Target, a bacterial VapC family toxin from a type II toxin-antitoxin system: MNILLDTHIILWSAAEEERISKRAIIEIESPANTLWYSPVSVWEILVLAEKGRIQIGPLHEKAVREMFKKLPLKEAALNTEVAVQSRLIDLPHQDPADRFLAATAVVYGFTMLTADKRILEARSFSTMPAVD

Starting binder, a 94-residue minibinder: MDPIIYILYYFLPDEMSGDEEIKFKKLVSKAKTSKKKLVLSAKFMLVWALKKENGDFSEDSKLEIEWLKKKSKEVIKKLDDDDDDDEIVKELFN

This is the structural model for those sequences.
Amino acid sequence: MNILLDTHIILWSAAEEERISKRAIIEIESPANTLWYSPVSVWEILVLAEKGRIQIGPLHEKAVREMFKKLPLKEAALNTEVAVQSRLIDLPHQDPADRFLAATAVVYGFTMLTADKRILEARSFSTMPAVD
Amino acid sequence: MDPIIYILYYFLPDEMSGDEEIKFKKLVSKAKTSKKKLVLSAKFMLVWALKKENGDFSEDSKLEIEWLKKKSKEVIKKLDDDDDDDEIVKELFN
Repeated sequence: MNILLDTHIILWSAAEEERISKRAIIEIESPANTLWYSPVSVWEILVLAEKGRIQIGPLHEKAVREMFKKLPLKEAALNTEVAVQSRLIDLPHQDPADRFLAATAVVYGFTMLTADKRILEARSFSTMPAVD
Repeated sequence: MDPIIYILYYFLPDEMSGDEEIKFKKLVSKAKTSKKKLVLSAKFMLVWALKKENGDFSEDSKLEIEWLKKKSKEVIKKLDDDDDDDEIVKELFN
């Protein structure tokens, strides 16, 4: 299946793998699955680095580019359909990044791997829990 | 507030040799927790960065090595709870 990782799952998979459930790790590591990221997650990680919430390198743009170059993730490009769907998708909160990630999953037909209980409970598109 | 996530050791410096990379990966594979992995990584990278600090590198590489040295010291100060690791790491560099 095609799995879209949310931003925190990307970070945890790199640095804090035990925060991800064993079941989700099996899916991440399965050769039957393709892993995807959104450019919105790249933007979120840059924001976190600028705020000092992640320590990745002294040159944030270079460090984040190197991270995504080495991760086994494919880019799910932003496009008009994703932007439109981000305004239409039935989610309980208004965080623009979460809405763009969910819209990406809807437009591409991906399953979103997330720990956000509000996204999981909305059941408005295909999701998979990252935590027990 | 949310704790800081340390990603800097996931991707090894380009200046690190293949032999040094093998030693690093072998060392951190012994860690059972992310905290222990982080502390071991910091100890290895501090010794490595000190070894490289006077090398003939590009300005970007010098910045990265100096930043790595600084952050590794911070990690050790904040999280280190086992002095036996220091000797294990030093033996990897002879």

The site combines a target loop, running from R53 to L59, with neighbouring patches around L11 to E17 and K62 to L71. An extended binder strand, I5 to F11, pairs its backbone with target R53 and Q55 and sets greasy side chains against the target. Binder helix 3 covers the same loop with L63, E64, W67 and K71, while helix 2 approaches at S34.

All structures and changes in binding described here are computed, and none has been measured. Each step edits the baseline, meaning the best design so far, and is compared with it.

Q: What does I7T do in the binder's strand?

A: It is predicted to be very harmful. I7 rests against target L11 and I56 and pairs its backbone with Q55. With threonine, no reliable complex emerges. A smaller, polar side chain probably fills this greasy spot poorly. The starting design remains the baseline.

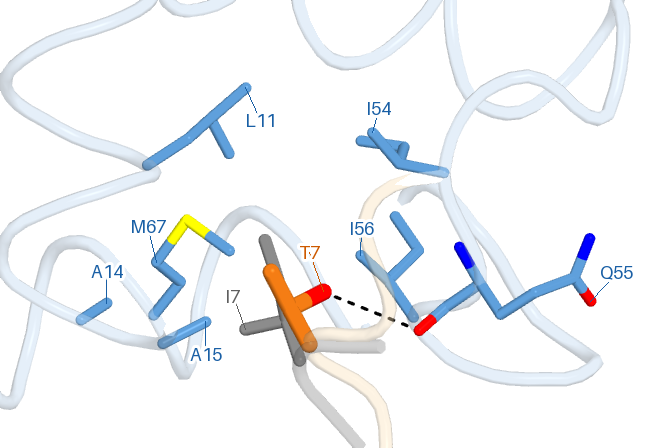
I7T near target L11, Q55 and I56, with the old side chain gray, the new one orange and target residues blue, as in all the close-ups. In every panel, a dashed line is a polar contact in that particular model; only those that persist from model to model count as bonds in the text.

Q: What about L38N, in helix 2?

A: This variant is a better predicted binder and becomes the baseline. Neither side chain touches the target consistently, so the effect seems indirect. The strand shifts: binder I4 meets target Q55, Y9 hydrogen-bonds to the backbone of target A14, and I7 trades target L11 and I56 for A15. Binder I5 leaves target E16.

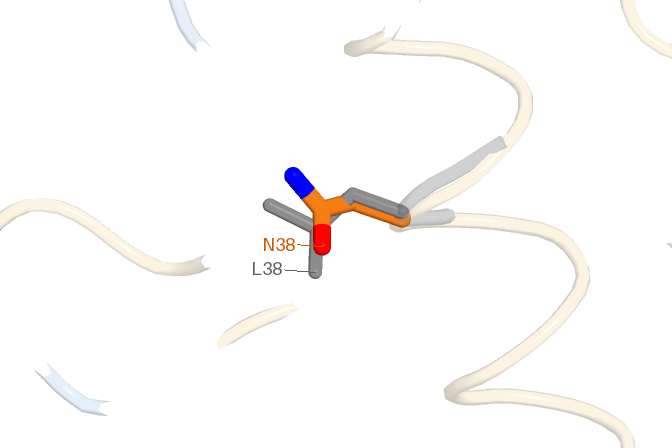
L38N, with the old binder laid onto the new pose and no target residue close enough to draw.

Q: How does D14S fare, in the loop after the strand?

A: It is predicted to be harmless but no improvement, and is not kept. The salt bridge from D14 to target K62 becomes a hydrogen bond from serine. Binder E64 forms its own salt bridge with that lysine, which may compensate.

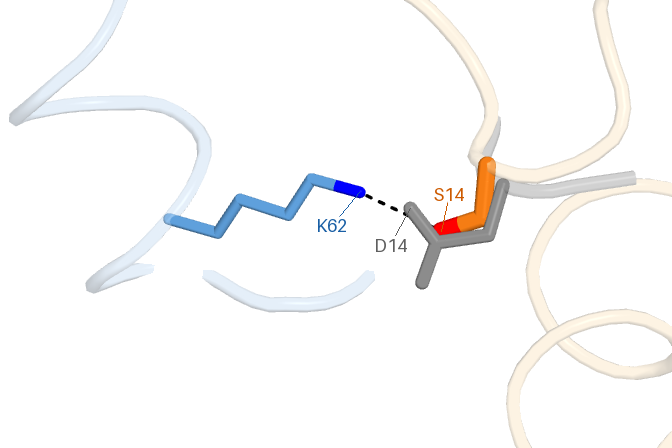
D14S beside target K62.

Q: What happens with L8Y/Y10W/K71R?

A: The result is a far poorer predicted binder, and is dropped. In the baseline, L8 grazes target Q55 and I56, Y10 lies against M67 and K70, and K71 hydrogen-bonds to Q55. The variant has no dependable placement. All the replacements are larger, so crowding is plausible, but no single edit can be blamed.

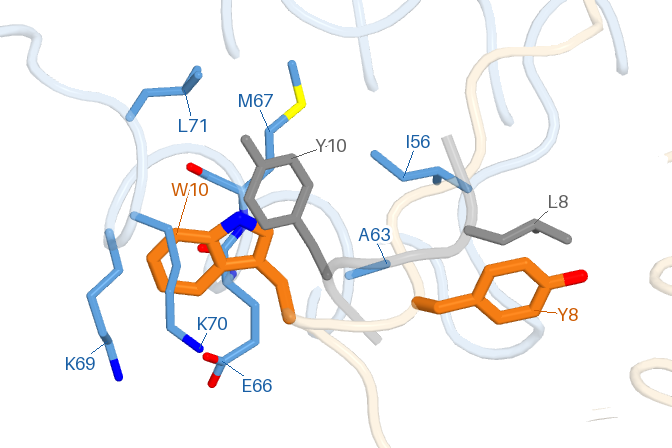
Y10W and L8Y laid onto the earlier design's pose, near target I56, M67, K70 and L71.

Q: What is the effect of Y9F, in the strand?

A: Y9F is predicted to be strongly harmful and is set aside. Y9 hydrogen-bonds to the backbone of target A14, and the variant finds no convincing fit. Since phenylalanine lacks only the hydroxyl, that group probably helps hold the strand in position.

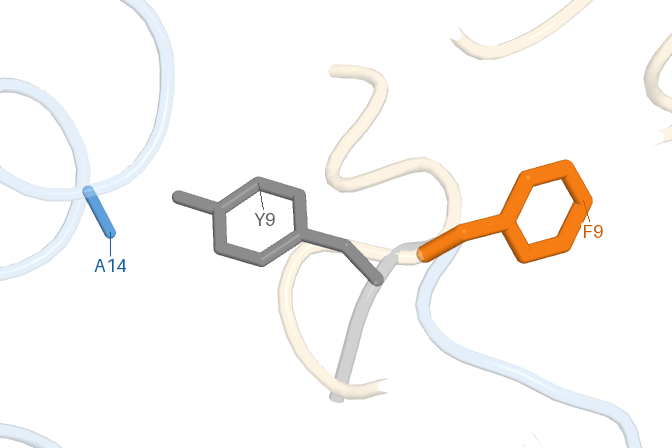
Y9F beside target A14.

Q: How does D14S/N54D/K71I compare?

A: Together these edits are predicted to be helpful, and all enter the baseline alongside L38N. S14 hydrogen-bonds to target K62, while loop position 54 has no lasting target contact before or after. In helix 3, I71 gives up lysine's hydrogen bond to target Q55 but still leans on it. Binder I4 gains target I54 and I7 regains I56, though F11 leaves K62 and A63. D14S alone made little difference, which points toward the other edits without separating them.

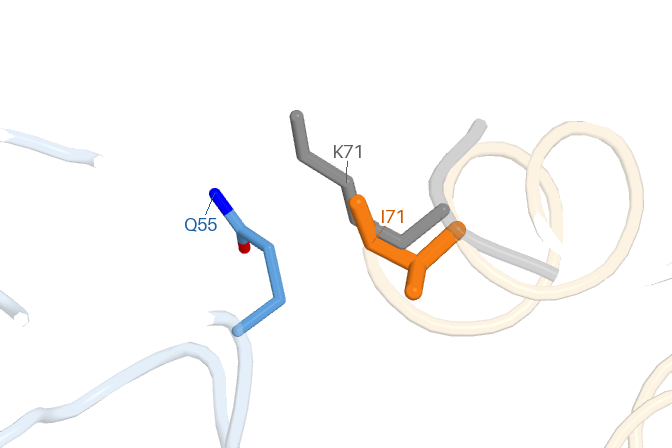
K71I beside target Q55.

Q: What comes of Y6T/I7L/T33K?

A: Predicted binding is much poorer, so the baseline stands. Y6 lay along target Q55, whereas threonine only brushes A15. Leucine at 7 keeps target A14, A15 and M67 but loses I56 and the backbone bond to Q55. Loop position 33 skims target E17 either way. Loosened strand pairing may be the cause, though the edits cannot be ranked.

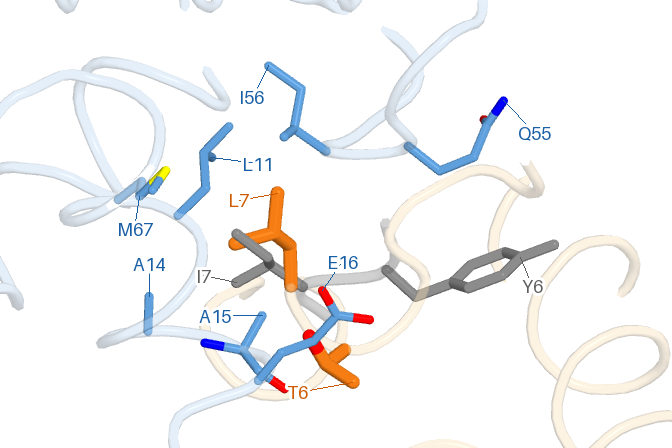
I7L and Y6T near target A14, A15, Q55, I56 and M67.

Q: Where does I5T/I7F/W67V lead?

A: It gives a far poorer predicted binder and is discarded. I5 sits against target L11 and I54, I7 fills the space by A14, A15, I56 and M67, and W67 spans Q55 to P58. No credible complex forms once they are replaced. Threonine and valine remove nonpolar surface while phenylalanine adds bulk, and any of these could spoil the fit.

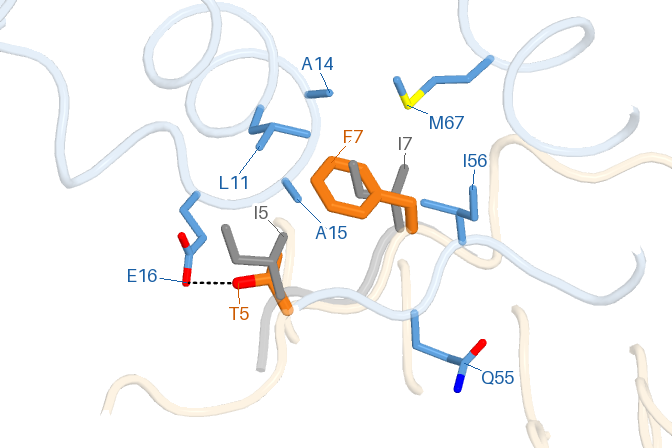
I7F and I5T near target L11, A14, A15, Q55, I56 and M67.

Q: What does I71K, the return to lysine, do?

A: It is predicted to be very harmful, and isoleucine stays. Lysine recovers its hydrogen bond to target Q55, but binder W67 loses its own, and I4 leaves target I54. This isolates position 71 and suggests that K71I mattered in the earlier gain. A compact nonpolar neighbour may leave target Q55 free to bond with the tryptophan.

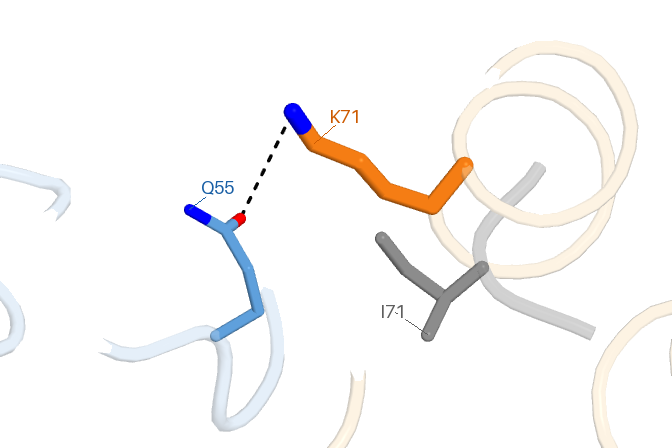
I71K beside target Q55.

Q: And I5L/Y6E/I7F, all in the strand?

A: This is a much poorer predicted binder, and the baseline holds. The original residues pair with target R53 and Q55 and cover the nonpolar surface nearby, while the variant cannot be placed with confidence. Isoleucine and tyrosine favor an extended backbone, so the set may weaken the strand as well as alter its fit.

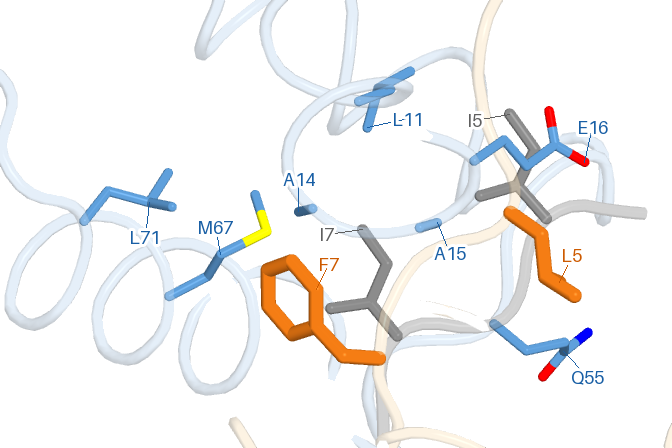
I7F and I5L laid onto the earlier design's pose, near target L11, A15, Q55 and M67.

Q: What does L63F change in helix 3?

A: The edit is predicted to be harmless, with no real gain, and is not adopted. Leucine touches target P58 and L59, and phenylalanine only P58. Binder D2 loses its salt bridge to target R53, but backbone hydrogen bonds to R53 appear from D2 and P3. Position 63 seems to tolerate either nonpolar shape.

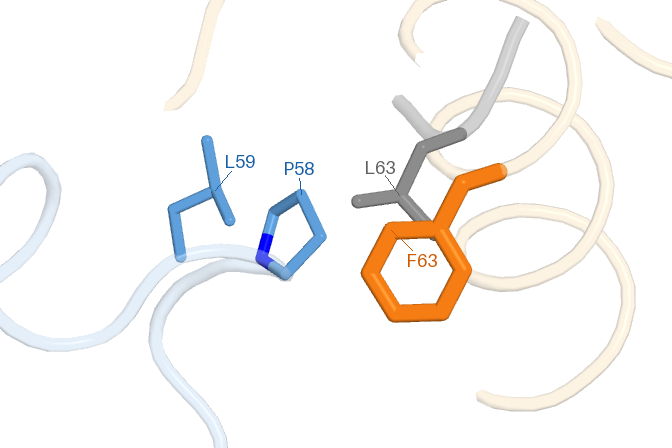
L63F beside target P58 and L59.

Q: How does F11M do at the end of the strand?

A: It makes a poorer predicted binder and is left behind. F11 rests on target P58, and methionine keeps that contact while adding A63. The contacts alone do not explain the loss, though a rigid aromatic ring may suit proline better than a flexible chain does.

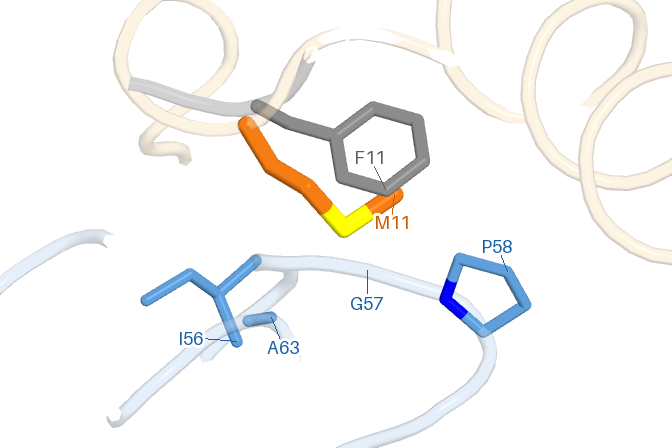
F11M near target I56, G57, P58 and A63.

Q: What follows from Y6L/Y10F/K35R?

A: The combination is predicted to be highly harmful and is not kept. L6 still meets target Q55, and F10 retains tyrosine's contacts with M67, K70 and L71. In helix 2, R35 loses lysine's faint touch on target A15, and binder I7 parts from target M67. These small shifts do not account for so large a drop.

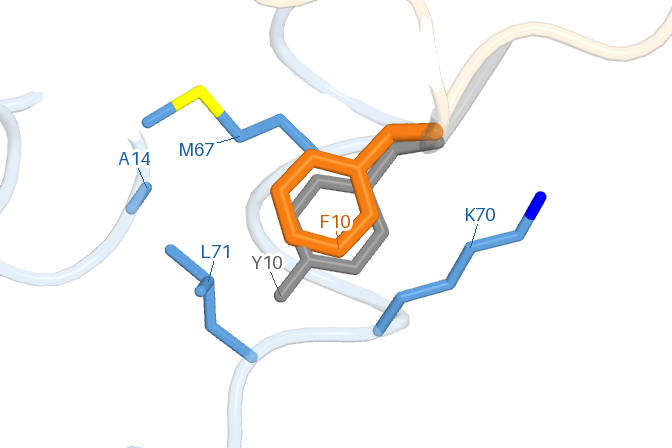
Y10F near target A14, M67, K70 and L71.

Q: How does the design respond to I5F/I7L/S34R?

A: It becomes a far poorer predicted binder, so nothing carries forward. F5 reaches further, to target W12 and E16, while L7 loses M67. Arginine at 34 forms a salt bridge with target E17 and bonds to the backbone of S13, but gives up serine's bonds to the backbone of A15 and E16. The new contacts apparently cannot make up for the original close fit.

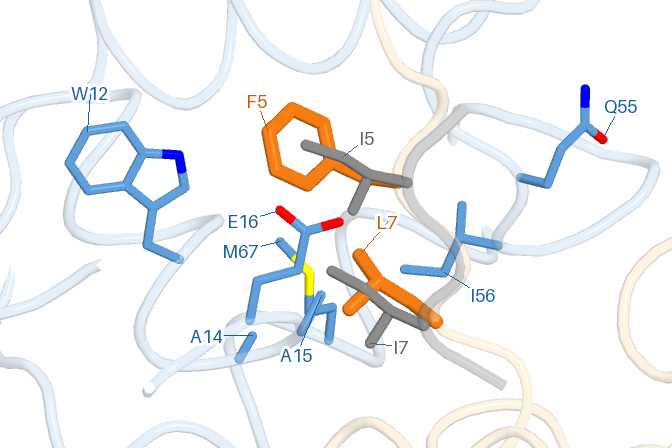
I5F and I7L near target W12, A15, E16, I56 and M67.

Q: What about P3I/L12F/K32Y, in the binder's loops?

A: These are predicted to be very harmful together and are dropped. I3 only skims target R19 and R53, F12 presses on K70 more than leucine did, and Y32 loses lysine's slight contact with E17. Elsewhere, binder I4 leaves target I54, I7 leaves A15, and the S34 backbone loses its bond to E17. Changes at the rim may be disturbing the centre.

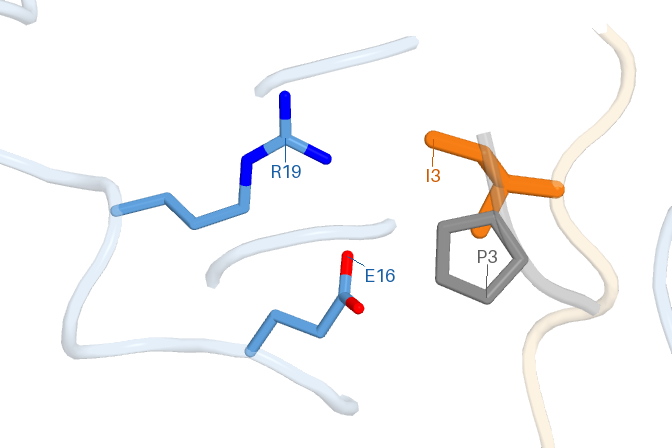
P3I near target E16 and R19.

Q: What happens with N38H, in helix 2?

A: A much poorer predicted binder results, and asparagine stays. N38 hardly reaches target A15, whereas histidine sits against it. Binder S34 then loses its side-on contact with target A15 and its hydrogen bonds to E17. As asparagine also outperforms leucine, a small polar residue here may let helix 2 settle close to the target.

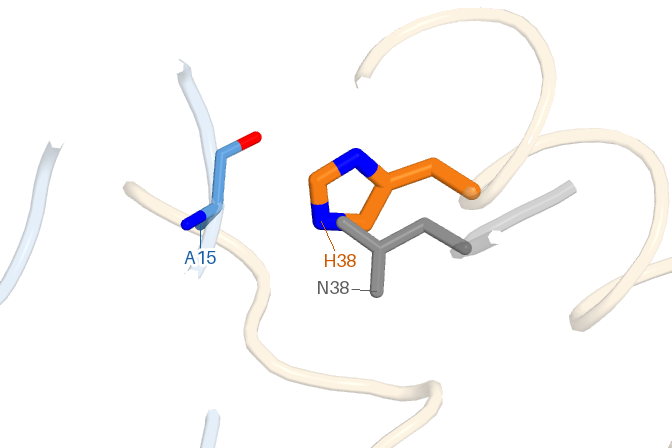
N38H beside target A15.

Q: What is the outcome of S34Q?

A: S34Q is predicted to be harmful, so the baseline keeps serine. S34 hydrogen-bonds to the backbone of target A15 and E16, and also to E17. Glutamine touches target A14, A15 and E17 without those bonds. Although polar, it is probably too long for the same geometry.

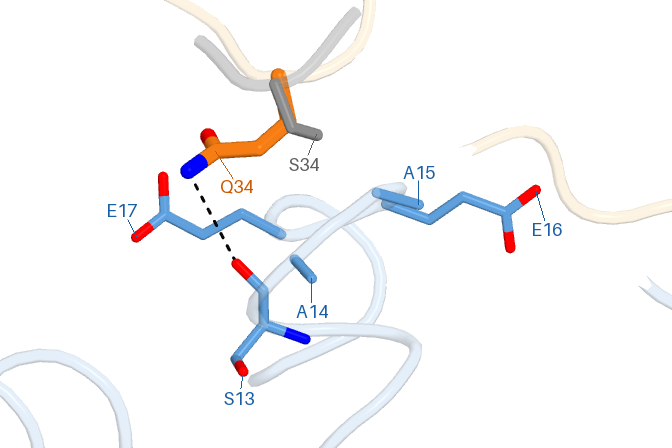
S34Q beside target residues S13 to E17.

Q: How does I4H/Y6H/S34L turn out?

A: It is a far poorer predicted binder and is not retained. In the baseline, I4 meets target I54, Y6 lies along Q55, and S34 bonds to the stretch from A15 to E17. The variant has no trustworthy bound arrangement. The histidines make the strand more polar and leucine lacks serine's hydroxyl, but their shares of the loss are unknown.

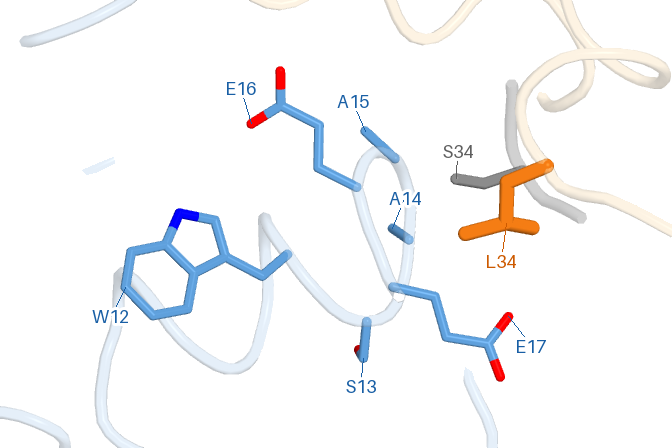
S34L near target residues W12 to E17.

Q: What does F11R do?

A: It is predicted to be harmful, leaving the baseline unchanged. Arginine abandons target P58, bonds to the backbone of I56 and forms a salt bridge with E66. Meanwhile binder Y9 switches its hydrogen bond from target A14 to A15, and Y10 leaves target M67. As with methionine, a flexible chain seems a weaker substitute for the ring, despite its new partners.

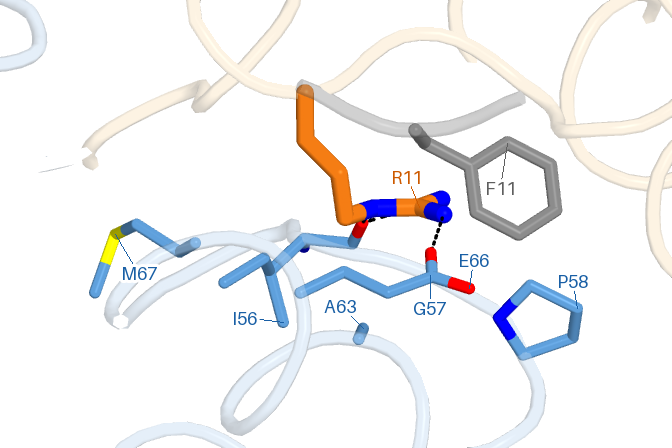
F11R near target I56, P58, A63 and E66.

The best design overall carries D14S/L38N/N54D/K71I. It is a far better predicted binder than the start, with a confidently modelled interface.

Final sequence: MDPIIYILYYFLPSEMSGDEEIKFKKLVSKAKTSKKKNVLSAKFMLVWALKKEDGDFSEDSKLEIEWLKKISKEVIKKLDDDDDDDEIVKELFN

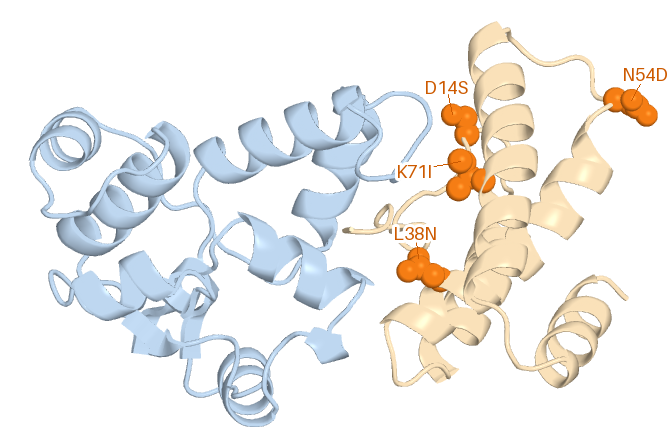
The whole final complex, with the target pale blue, the binder pale orange and side chains that differ from the start as orange spheres.

Q: What does this target want from a binder?

A: The predictions favor an extended strand whose backbone pairs with target R53 and Q55. Along it, they favor isoleucine at 7 against target A14, A15, I56 and M67, a tyrosine hydroxyl at 9 for the backbone of A14, and phenylalanine at 11 against P58. Binder I4, I5, Y6 and Y10 also carry the interface, although they were changed only in combinations.

In helix 2, the predictions favor small polar residues: serine at 34 to bond with target A15 to E17, and asparagine at 38. In helix 3, they favor isoleucine over lysine at 71, next to W67, which covers target Q55 to P58. There is some freedom at 63, which takes leucine or phenylalanine, and at 14, where aspartate or serine can meet target K62.

They disfavor threonine at 7, removing the hydroxyl at 9, flexible chains at 11 and added bulk at 34 or 38. An extra salt bridge or hydrogen bond is not in itself a predicted gain, especially when it displaces contacts that already fit.